# Nanobody mutations at a helix-and-loop site on a DUF3846 protein

A surface that mixes nonpolar side chains with charged and hydrogen-bonding groups poses a chemical problem: a binder has to cover the former without stripping the latter of water and leaving them unpaired. The target here, a DUF3846 domain-containing protein from Clostridium, presented such a site to a nanobody (VHH).

Target sequence: MNVIVVKTNDTYQIVNINNDYRELQNIVGGLIEPVHPTIAYQTEMLLPGTLFIVDEEGLLKEKALNKFGTVLYNGNALNYYPIVGDLILIAETIHMEDFRGLTDEEIDQFKVRLKAFGIKEVSTDGKED

Starting nanobody: QLQLQESGPGLVKPSETLSLTCTVSGGSISLLLSFWGWIRQPPGKGLEWIGHILVDVHTVYEPSLENRVTISVDTSKNQFSLKLSSVTAADTAVYYCARLGPTLTVDHRGQGTLVTVSS

Computed backbone of the complex, before any changes:
């Protein structure tokens, strides 16, 4: 499945992974926390049926600020509730509790939003596990 | 109802700095997840994106202008500004301030102000 990893250095990468919680954990560097920020849906920064995933303990691990995630969570208030560490843009199935990869259309729509934030694409290495 | 109005000198000499201010009324410039930007239309050409700011977060500039452009905000006056340094005749255009959506589509725009670069 295809997901987008948004890094704390204002870059992003499209990554192909297996639908396996351990691959998501390896990307964020810890236990995963799904985030559904109401402001991001209301402002169309997140697409319907999509969300982002972060390290549940990122603050305890003193991870760097993720500006994209923090803005999506709080709006323009970077110092309100910090989102930290690398984050994964991903989707959920309608029946809940299952993740799915992003479609090609969803990826194209997120690329436009990431460009509006000044977040630059880096080449993907194409994981096939 | 949200309104944007450009102000600044209509004539700028070559090599000097073009400076424009956008005054926003009917809404806060600090409104959540709002992009505030500058676009221009040179004579006989289409619209050109200059750059935009997400207040207190990030600025993004057109790469060809990046070295000459600054967008800044004064939240106390509900204003944002454009400075474009080292202007040439190629910078003559109608300049618009705008509120942009996440796809860089204009949802509100000022009426525009003509800036002429001439000796």
């Amino acid at each position: 499945m295809n997901v987008i990893v948004v890094k704390t250095n204002d870059t992003y990468q499209i990554v192909n992974i297996n639908n396996d919680y351990r691959e998501l954990q390896n990307i964020v560097g810890g236990l995963i926390e799904p985030v559904h920020p109401t402001i991001a849906y209301q402002t169309e920064m997140l697409l319907p049926g999509t969300l982002f995933i972060v390290d549940e303990e990122g603050l305890l691990k003193e991870k760097a600020l993720n500006k994209f995630g923090t803005v999506l969570y709080n709006g323009n208030a970077l110092n309100y509730y910090p989102i930290v560490g690398d984050l994964i843009l991903i989707a959920e199935t309608i029946h809940m509790e299952d993740f799915r990869g992003l479609t090609d259309e969803e990826i194209d729509q997120f690329k436009v939003r990431l460009k509006a934030f000044g977040i630059k694409e880096v080449s993907t290495d194409g994981k096939e596990d | 109802q949200l309104q944007l109005q450009e102000s600044g000198p209509g004539l700028v000499k070559p090599s000097e700095t073009l400076s424009l201010t956008c005054t926003v009324s009917g809404g806060s410039i600090s409104l959540l997840l709002s992009f505030w930007g500058w676009i221009r239309q040179p004579p006989g050409k289409g619209l050109e994106w200059i750059g935009h700011i997400l207040v207190d977060v990030h600025t993004v500039y057109e790469p060809s202008l990046e070295n000459r452009v600054t967008i800044s905000v004064d939240t106390s006056k509900n204003q944002f500004s454009l400075k474009l340094s080292s202007v040439t005749a190629a910078d003559t255009a109608v300049y618009y301030c705008a509120r942009l959506g996440p796809t860089l589509t204009v949802d509100h725009r000022g009426q525009g102000t003509l800036v002429t670069v001439s000796s």

Every structure and effect on binding described here came from computation, not from experiment. Numbering is sequential along each chain, not an antibody scheme, and all mutations were in the binder.

## Trial 1: V55H and T103W

Val55 in CDR2 made a backbone hydrogen bond to target Asn76, and Thr103 in CDR3 rested against target Val112. Mutating both was predicted to weaken binding greatly, so the starting design was kept. The variant could not be placed reliably on the target. Either larger side chain may have crowded the interface.

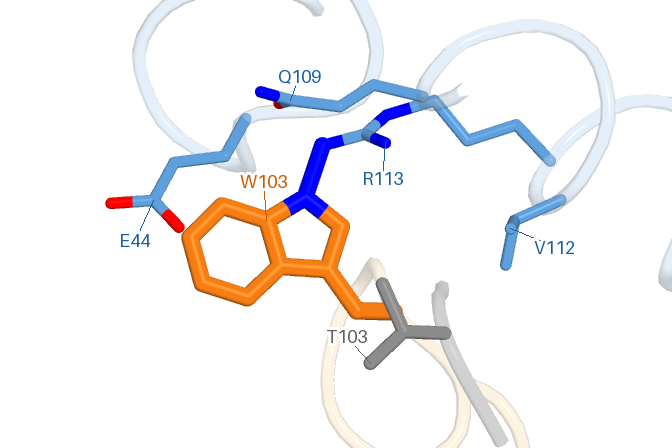
T103W near target Glu44, Gln109, Val112 and Arg113, with the old side chain gray, the new one orange and target residues blue. Here and below, any dashes link polar atoms that lie close in one sampled model; the text counts only contacts that most of the models share.

## Trial 2: L32G and P102V

Leu32 in CDR1 lay against target Ile39 and Gly75, and Pro102 in CDR3 against target Glu44 and Met45. The predicted effect was positive, and both mutations were carried forward.

Gly32 only grazed target Gly75 and Asn76, while Val102 met target Met45 and Arg113. Binder Leu33 lost its backbone hydrogen bond to target Asn76. Either loop may have settled better with a freer backbone, but the contributions could not be separated.

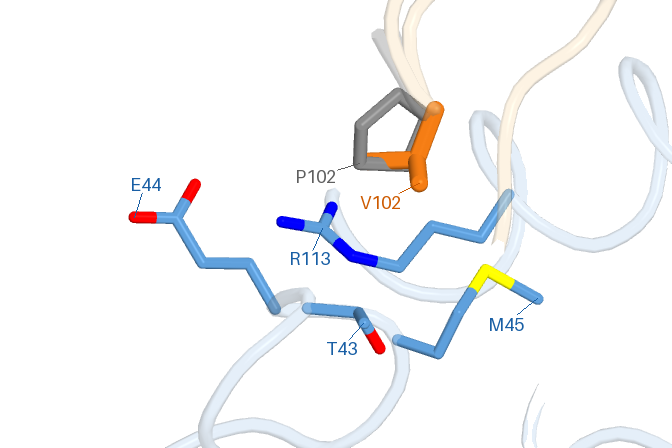
P102V with target Thr43, Glu44, Met45 and Arg113.

## Trial 3: L54I

Leu54 in CDR2 touched target Phe117. By the model, the isoleucine variant was more likely to bind, and it became the best design so far. Ile54 kept that contact, and binder Thr103 gained one with target Arg113. Branching nearer the backbone may have fitted the aromatic ring better.

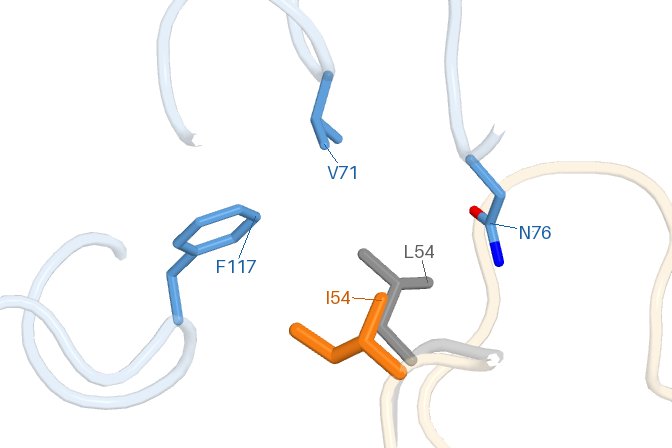
L54I with target Val71, Asn76 and Phe117.

## Trial 4: H52V and L104K

His52 in CDR2 and Leu104 in CDR3 both pressed on target Ala116, and His52 also hydrogen-bonded to its backbone. The predicted effect was strongly negative, and neither mutation was kept. No dependable binding arrangement emerged. Valine's side chain cannot hydrogen-bond, and lysine would put charge beside a methyl group, so either could have been responsible.

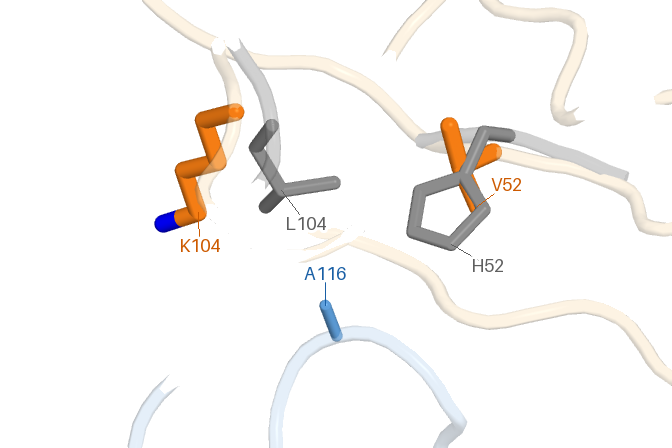
H52V and L104K laid onto the earlier design's pose, beside target Ala116.

## Trial 5: G32S and I54N

In the best design so far, the Gly32 backbone hydrogen-bonded to target Asn76, and Ile54 leaned on target Phe117. This variant was far less likely to bind, by the model, and was dropped. Its position on the target was uncertain. A polar amide is plausibly a poor partner for phenylalanine, though the serine may also have contributed.

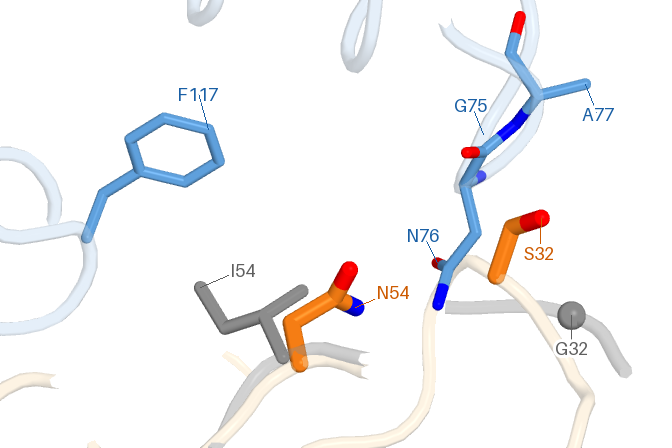
G32S and I54N laid onto the earlier design's pose, with target Gly75, Asn76, Ala77 and Phe117.

## Trial 6: L31F

Leu31 in CDR1 had no consistent partner on the target. Predicted binding was essentially unchanged with phenylalanine, and the best design so far stood. Phe31 found no lasting contact either, which probably explains the tolerance.

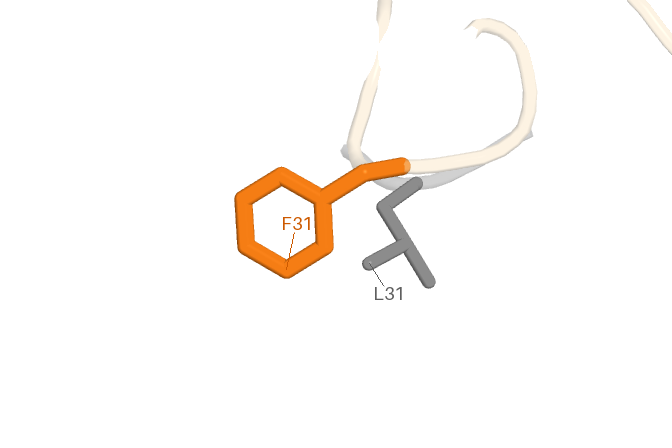
L31F, with no target residue close enough to draw.

## Trial 7: L31F and G32Q

Leu31 lacked a regular contact, while its neighbour Gly32 bonded to target Asn76 through the backbone. The predicted effect was neutral, and the pair was not adopted. Phe31 brushed that asparagine, and Gln32 preserved the hydrogen bond. A bond made by the main chain apparently left room for a long, flexible side chain.

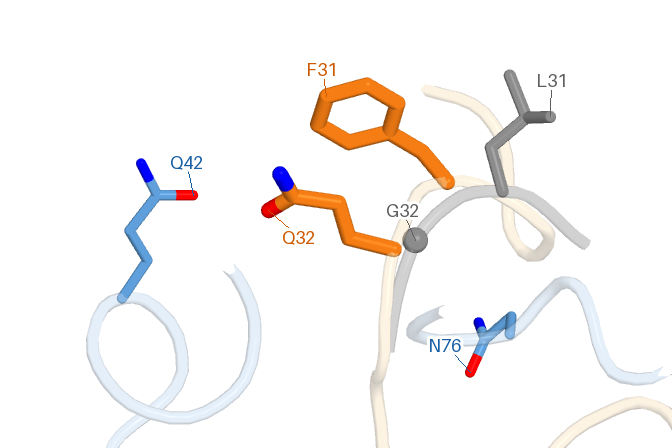
G32Q and L31F with target Gln42 and Asn76.

## Trial 8: L31F and D56G

Leu31 had no steady partner, and Asp56 in CDR2 only skimmed target Asn76 and Leu78. The pair was predicted to strengthen binding, and both mutations were carried forward.

Phe31 remained unengaged, and Gly56 lightly touched target Leu78. Binder His58 gained a hydrogen bond to target Lys67, while binder Val57 left target Phe117. Since L31F alone was neutral, D56G probably supplied the gain, perhaps by letting CDR2 turn more easily.

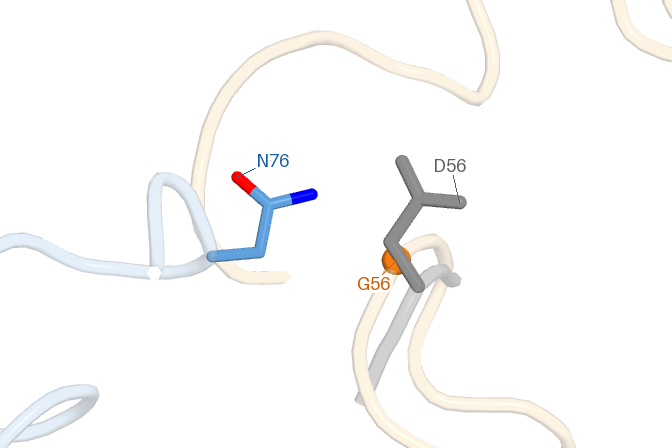
D56G beside target Asn76.

## Trial 9: V102G

Val102 sat against target Glu44 and Met45. Removing its side chain had a large negative predicted effect, so valine stayed.

Gly102 made only glancing contact with target Met45, Val112, Arg113 and Ala116. In CDR2, Val55 and His58 lost their hydrogen bonds to target Asn76 and Lys67, respectively, and Val57 traded target Asn76 for Phe117. Valine's nonpolar bulk may have helped seat the whole binder.

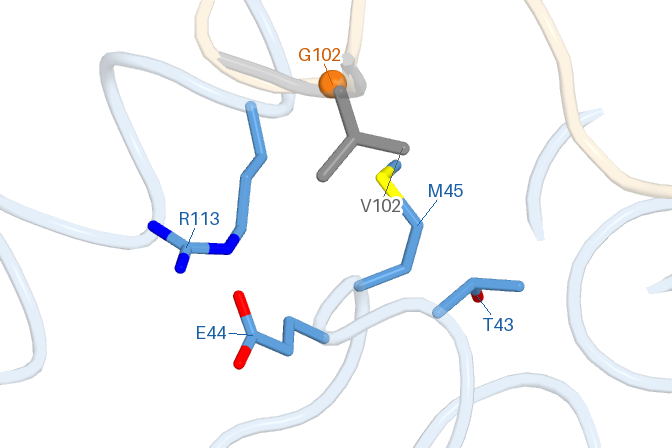
V102G with target Thr43, Glu44, Met45 and Arg113.

## Trial 10: L33R and G56K

Leu33 in CDR1 nestled among target Thr43, Met45 and Val71, while Gly56 grazed target Leu78. The model made this variant much less likely to bind, and it was set aside. No reliable complex was obtained. Arginine may have forced charge into a largely nonpolar patch, or lysine may have restricted the CDR2 turn.

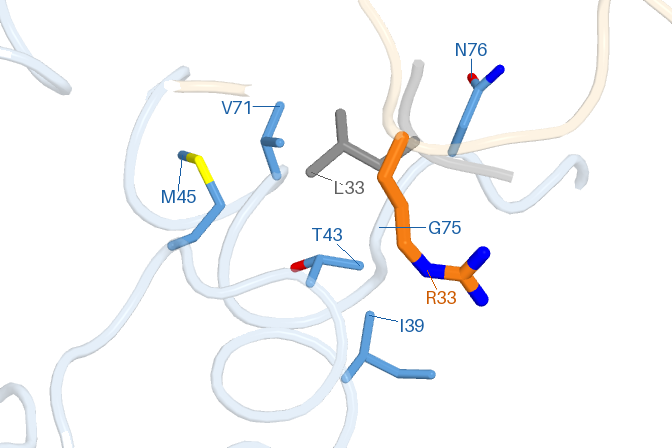
L33R with target Ile39, Thr43, Met45, Val71, Gly75 and Asn76.

## Trial 11: G32T and V55H

Gly32 and Val55 both made backbone hydrogen bonds to target Asn76. The mutations were predicted to weaken binding sharply and were discarded.

Both bonds disappeared, leaving Thr32 just touching target Gly75 and His55 just touching target Leu78. Binder Leu33 gained packing and a backbone hydrogen bond with target Gly75, and binder Val57 moved from target Val71, Asn76 and Leu78 to Lys67. Both loops seem to have shifted, through either mutation or both.

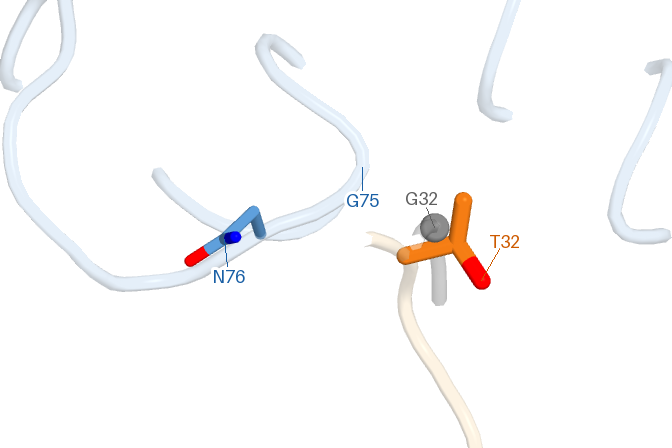
G32T with target Gly75 and Asn76.

## Trial 12: H58D

His58 in CDR2 hydrogen-bonded to target Lys67 and to the backbone of target Phe117, against which it also packed. Aspartate had a negative predicted effect and was not kept.

Asp58 formed a salt bridge with the lysine. Binder Phe35 and Val57 reached target Phe117 and Lys67, respectively, while binder Thr103 lost target Arg113. The charge pair apparently did not make up for histidine's hold on target Phe117.

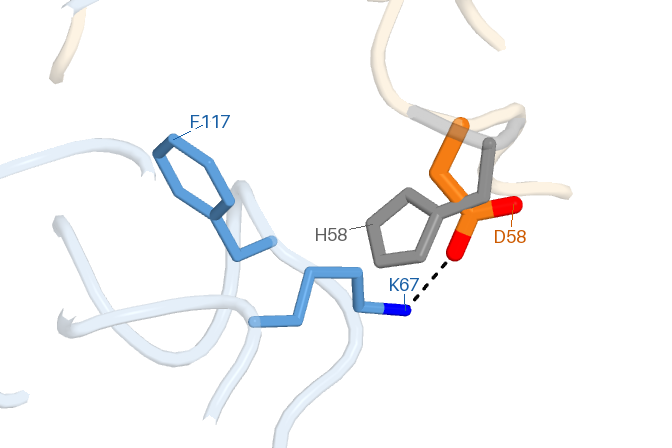
H58D with target Lys67 and Phe117.

## Trial 13: L33S and V57I

Leu33 covered target Thr43, Met45 and Val71, and Val57 covered target Val71, Asn76 and Leu78. Predicted binding was far weaker, so both original residues stayed.

Ser33 made only a backbone hydrogen bond with target Gly75, and Ile57 lay on target Lys67 and Val71. Binder Gly32 and Val55 lost their bonds to target Asn76, and binder His52 no longer packed against target Ala116. Lost nonpolar cover at position 33, extra bulk at 57, or both may have unseated the loops.

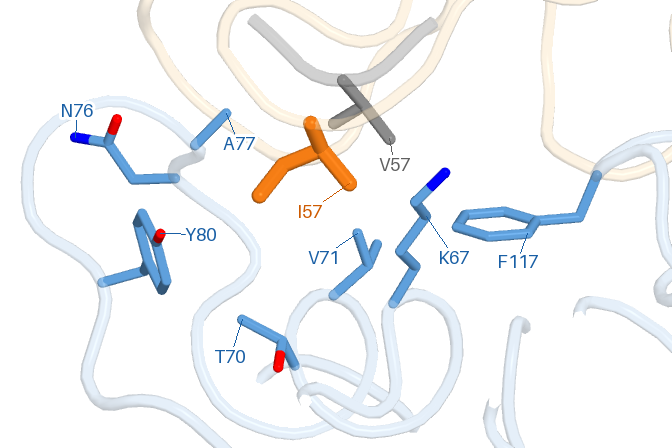
V57I with target Lys67, Thr70, Val71, Asn76, Ala77, Tyr80 and Phe117.

## Trial 14: H58V

His58 bridged target Lys67 and Phe117. With valine, the design was less likely to bind, by the model, and histidine was retained. Val58 scarcely reached the phenylalanine. Binder Val55 lost its bond to target Asn76, and binder Thr103 its contact with target Arg113. A short, nonpolar side chain probably could replace neither the ring's reach nor its hydrogen bonds.

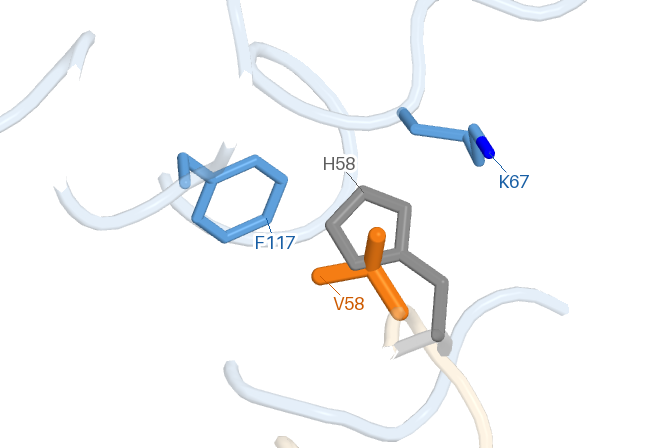
H58V with target Lys67 and Phe117.

## Trial 15: T103W

Thr103 fitted against Val112 and Arg113 on a target helix. Tryptophan alone was predicted to weaken binding severely and was rejected. The model settled on no convincing placement, as in trial 1. The indole ring was probably too large for a position so close to the helix.

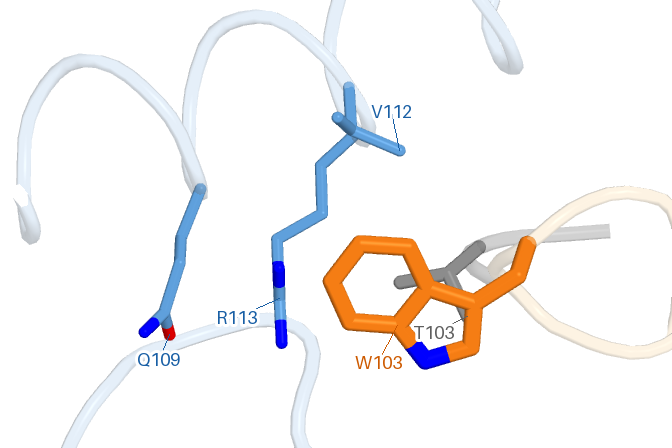
T103W with target Gln109, Val112 and Arg113.

## Trial 16: S30Y and F35L

In CDR1, the Ser30 backbone hydrogen-bonded to target Asn76, and Phe35 rested on target Ala116. The predicted effect was strongly negative, and neither mutation was adopted.

Tyr30 had no stable contact, and Leu35 only brushed target Ala116 and Phe117. Binder Leu33 exchanged target Thr43 for Phe117, while binder His58 and Thr103 lost target Lys67 and Arg113, respectively. Leucine may have underfilled the ring's space, though tyrosine could also have disturbed the loop.

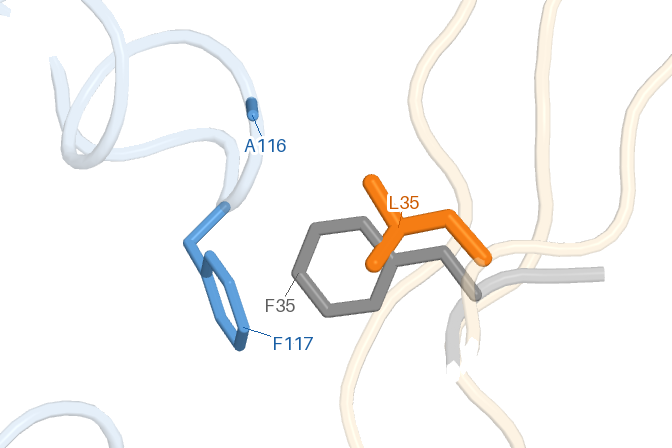
F35L with target Ala116 and Phe117.

## Trial 17: S30D

Ser30 engaged target Asn76 through its backbone. Aspartate left predicted binding about the same, so serine remained. Asp30 kept the hydrogen bond, and binder Val57 gained contact with target Phe117. The new charge probably stayed exposed to water.

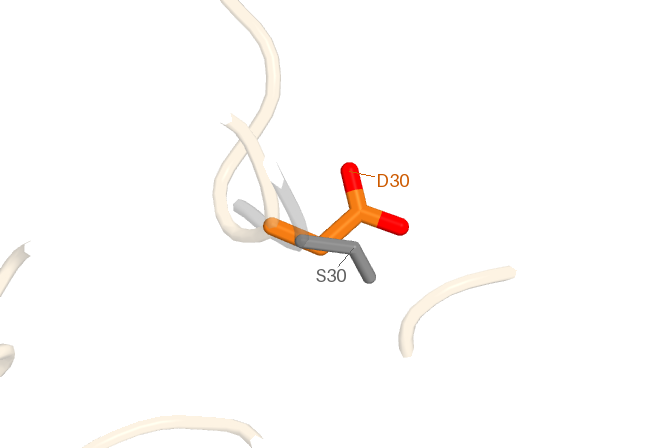
S30D, with no target residue close enough to draw.

## Trial 18: H58F and L104I

His58 hydrogen-bonded to target Lys67 and the Phe117 backbone, and Leu104 touched target Ala116. By the model, the variant was far less likely to bind, and it was not kept.

Phe58 contacted the same partners without hydrogen bonds, and Ile104 still met the alanine. Binder Phe35 gained target Phe117, and binder Val102 shifted from target Glu44 to Arg113. Binder Val55 and Thr103 lost target Asn76 and Arg113, respectively. Losing histidine's polar groups would fit the other results at position 58, but L104I may have added to the cost.

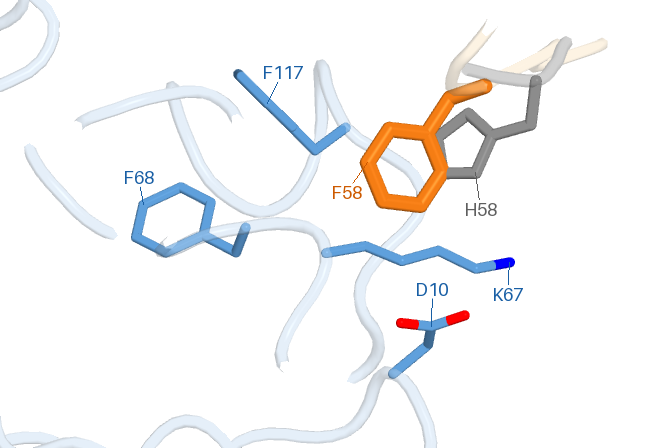
H58F with target Asp10, Lys67, Phe68 and Phe117.

## L31F, L32G, L54I, D56G and P102V together

The best design overall came from trial 8. It was predicted to bind far better than the start, and its interface was modelled with confidence.

Final nanobody: QLQLQESGPGLVKPSETLSLTCTVSGGSISFGLSFWGWIRQPPGKGLEWIGHIIVGVHTVYEPSLENRVTISVDTSKNQFSLKLSSVTAADTAVYYCARLGVTLTVDHRGQGTLVTVSS

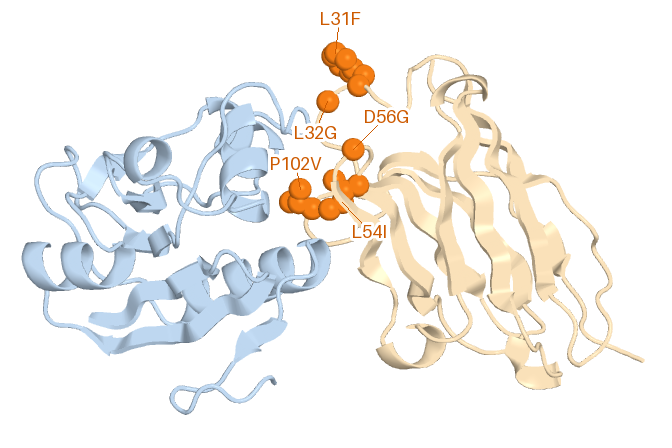
The final complex, with the target pale blue, the binder pale orange and side chains that differ from the start as orange spheres.

## What this target wants from a binder

The predictions favored nonpolar side chains of matching size: binder Leu33 on target Thr43, Met45 and Val71, Val57 on target Val71 and Leu78, Ile54 on target Phe117, Val102 on target Glu44 and Met45, and Phe35 and Leu104 on target Ala116. Of these, only positions 54 and 102 were varied alone, so the other preferences are less certain.

Among polar contacts, they favored backbone hydrogen bonds from binder positions 30, 32 and 55 to target Asn76, with Asp30 and Gln32 both tolerated. Binder His52 bonded to the backbone of target Ala116, while His58 linked target Lys67 and Phe117 and outranked even a salt-bridging aspartate. Glycine appeared to suit binder position 56, and a compact threonine position 103.

The predictions argued against a bulky ring at binder position 103, removing the side chain at 102, or replacing His58. Paired mutations also suggested avoiding polar or charged side chains at 33, 54 and 104.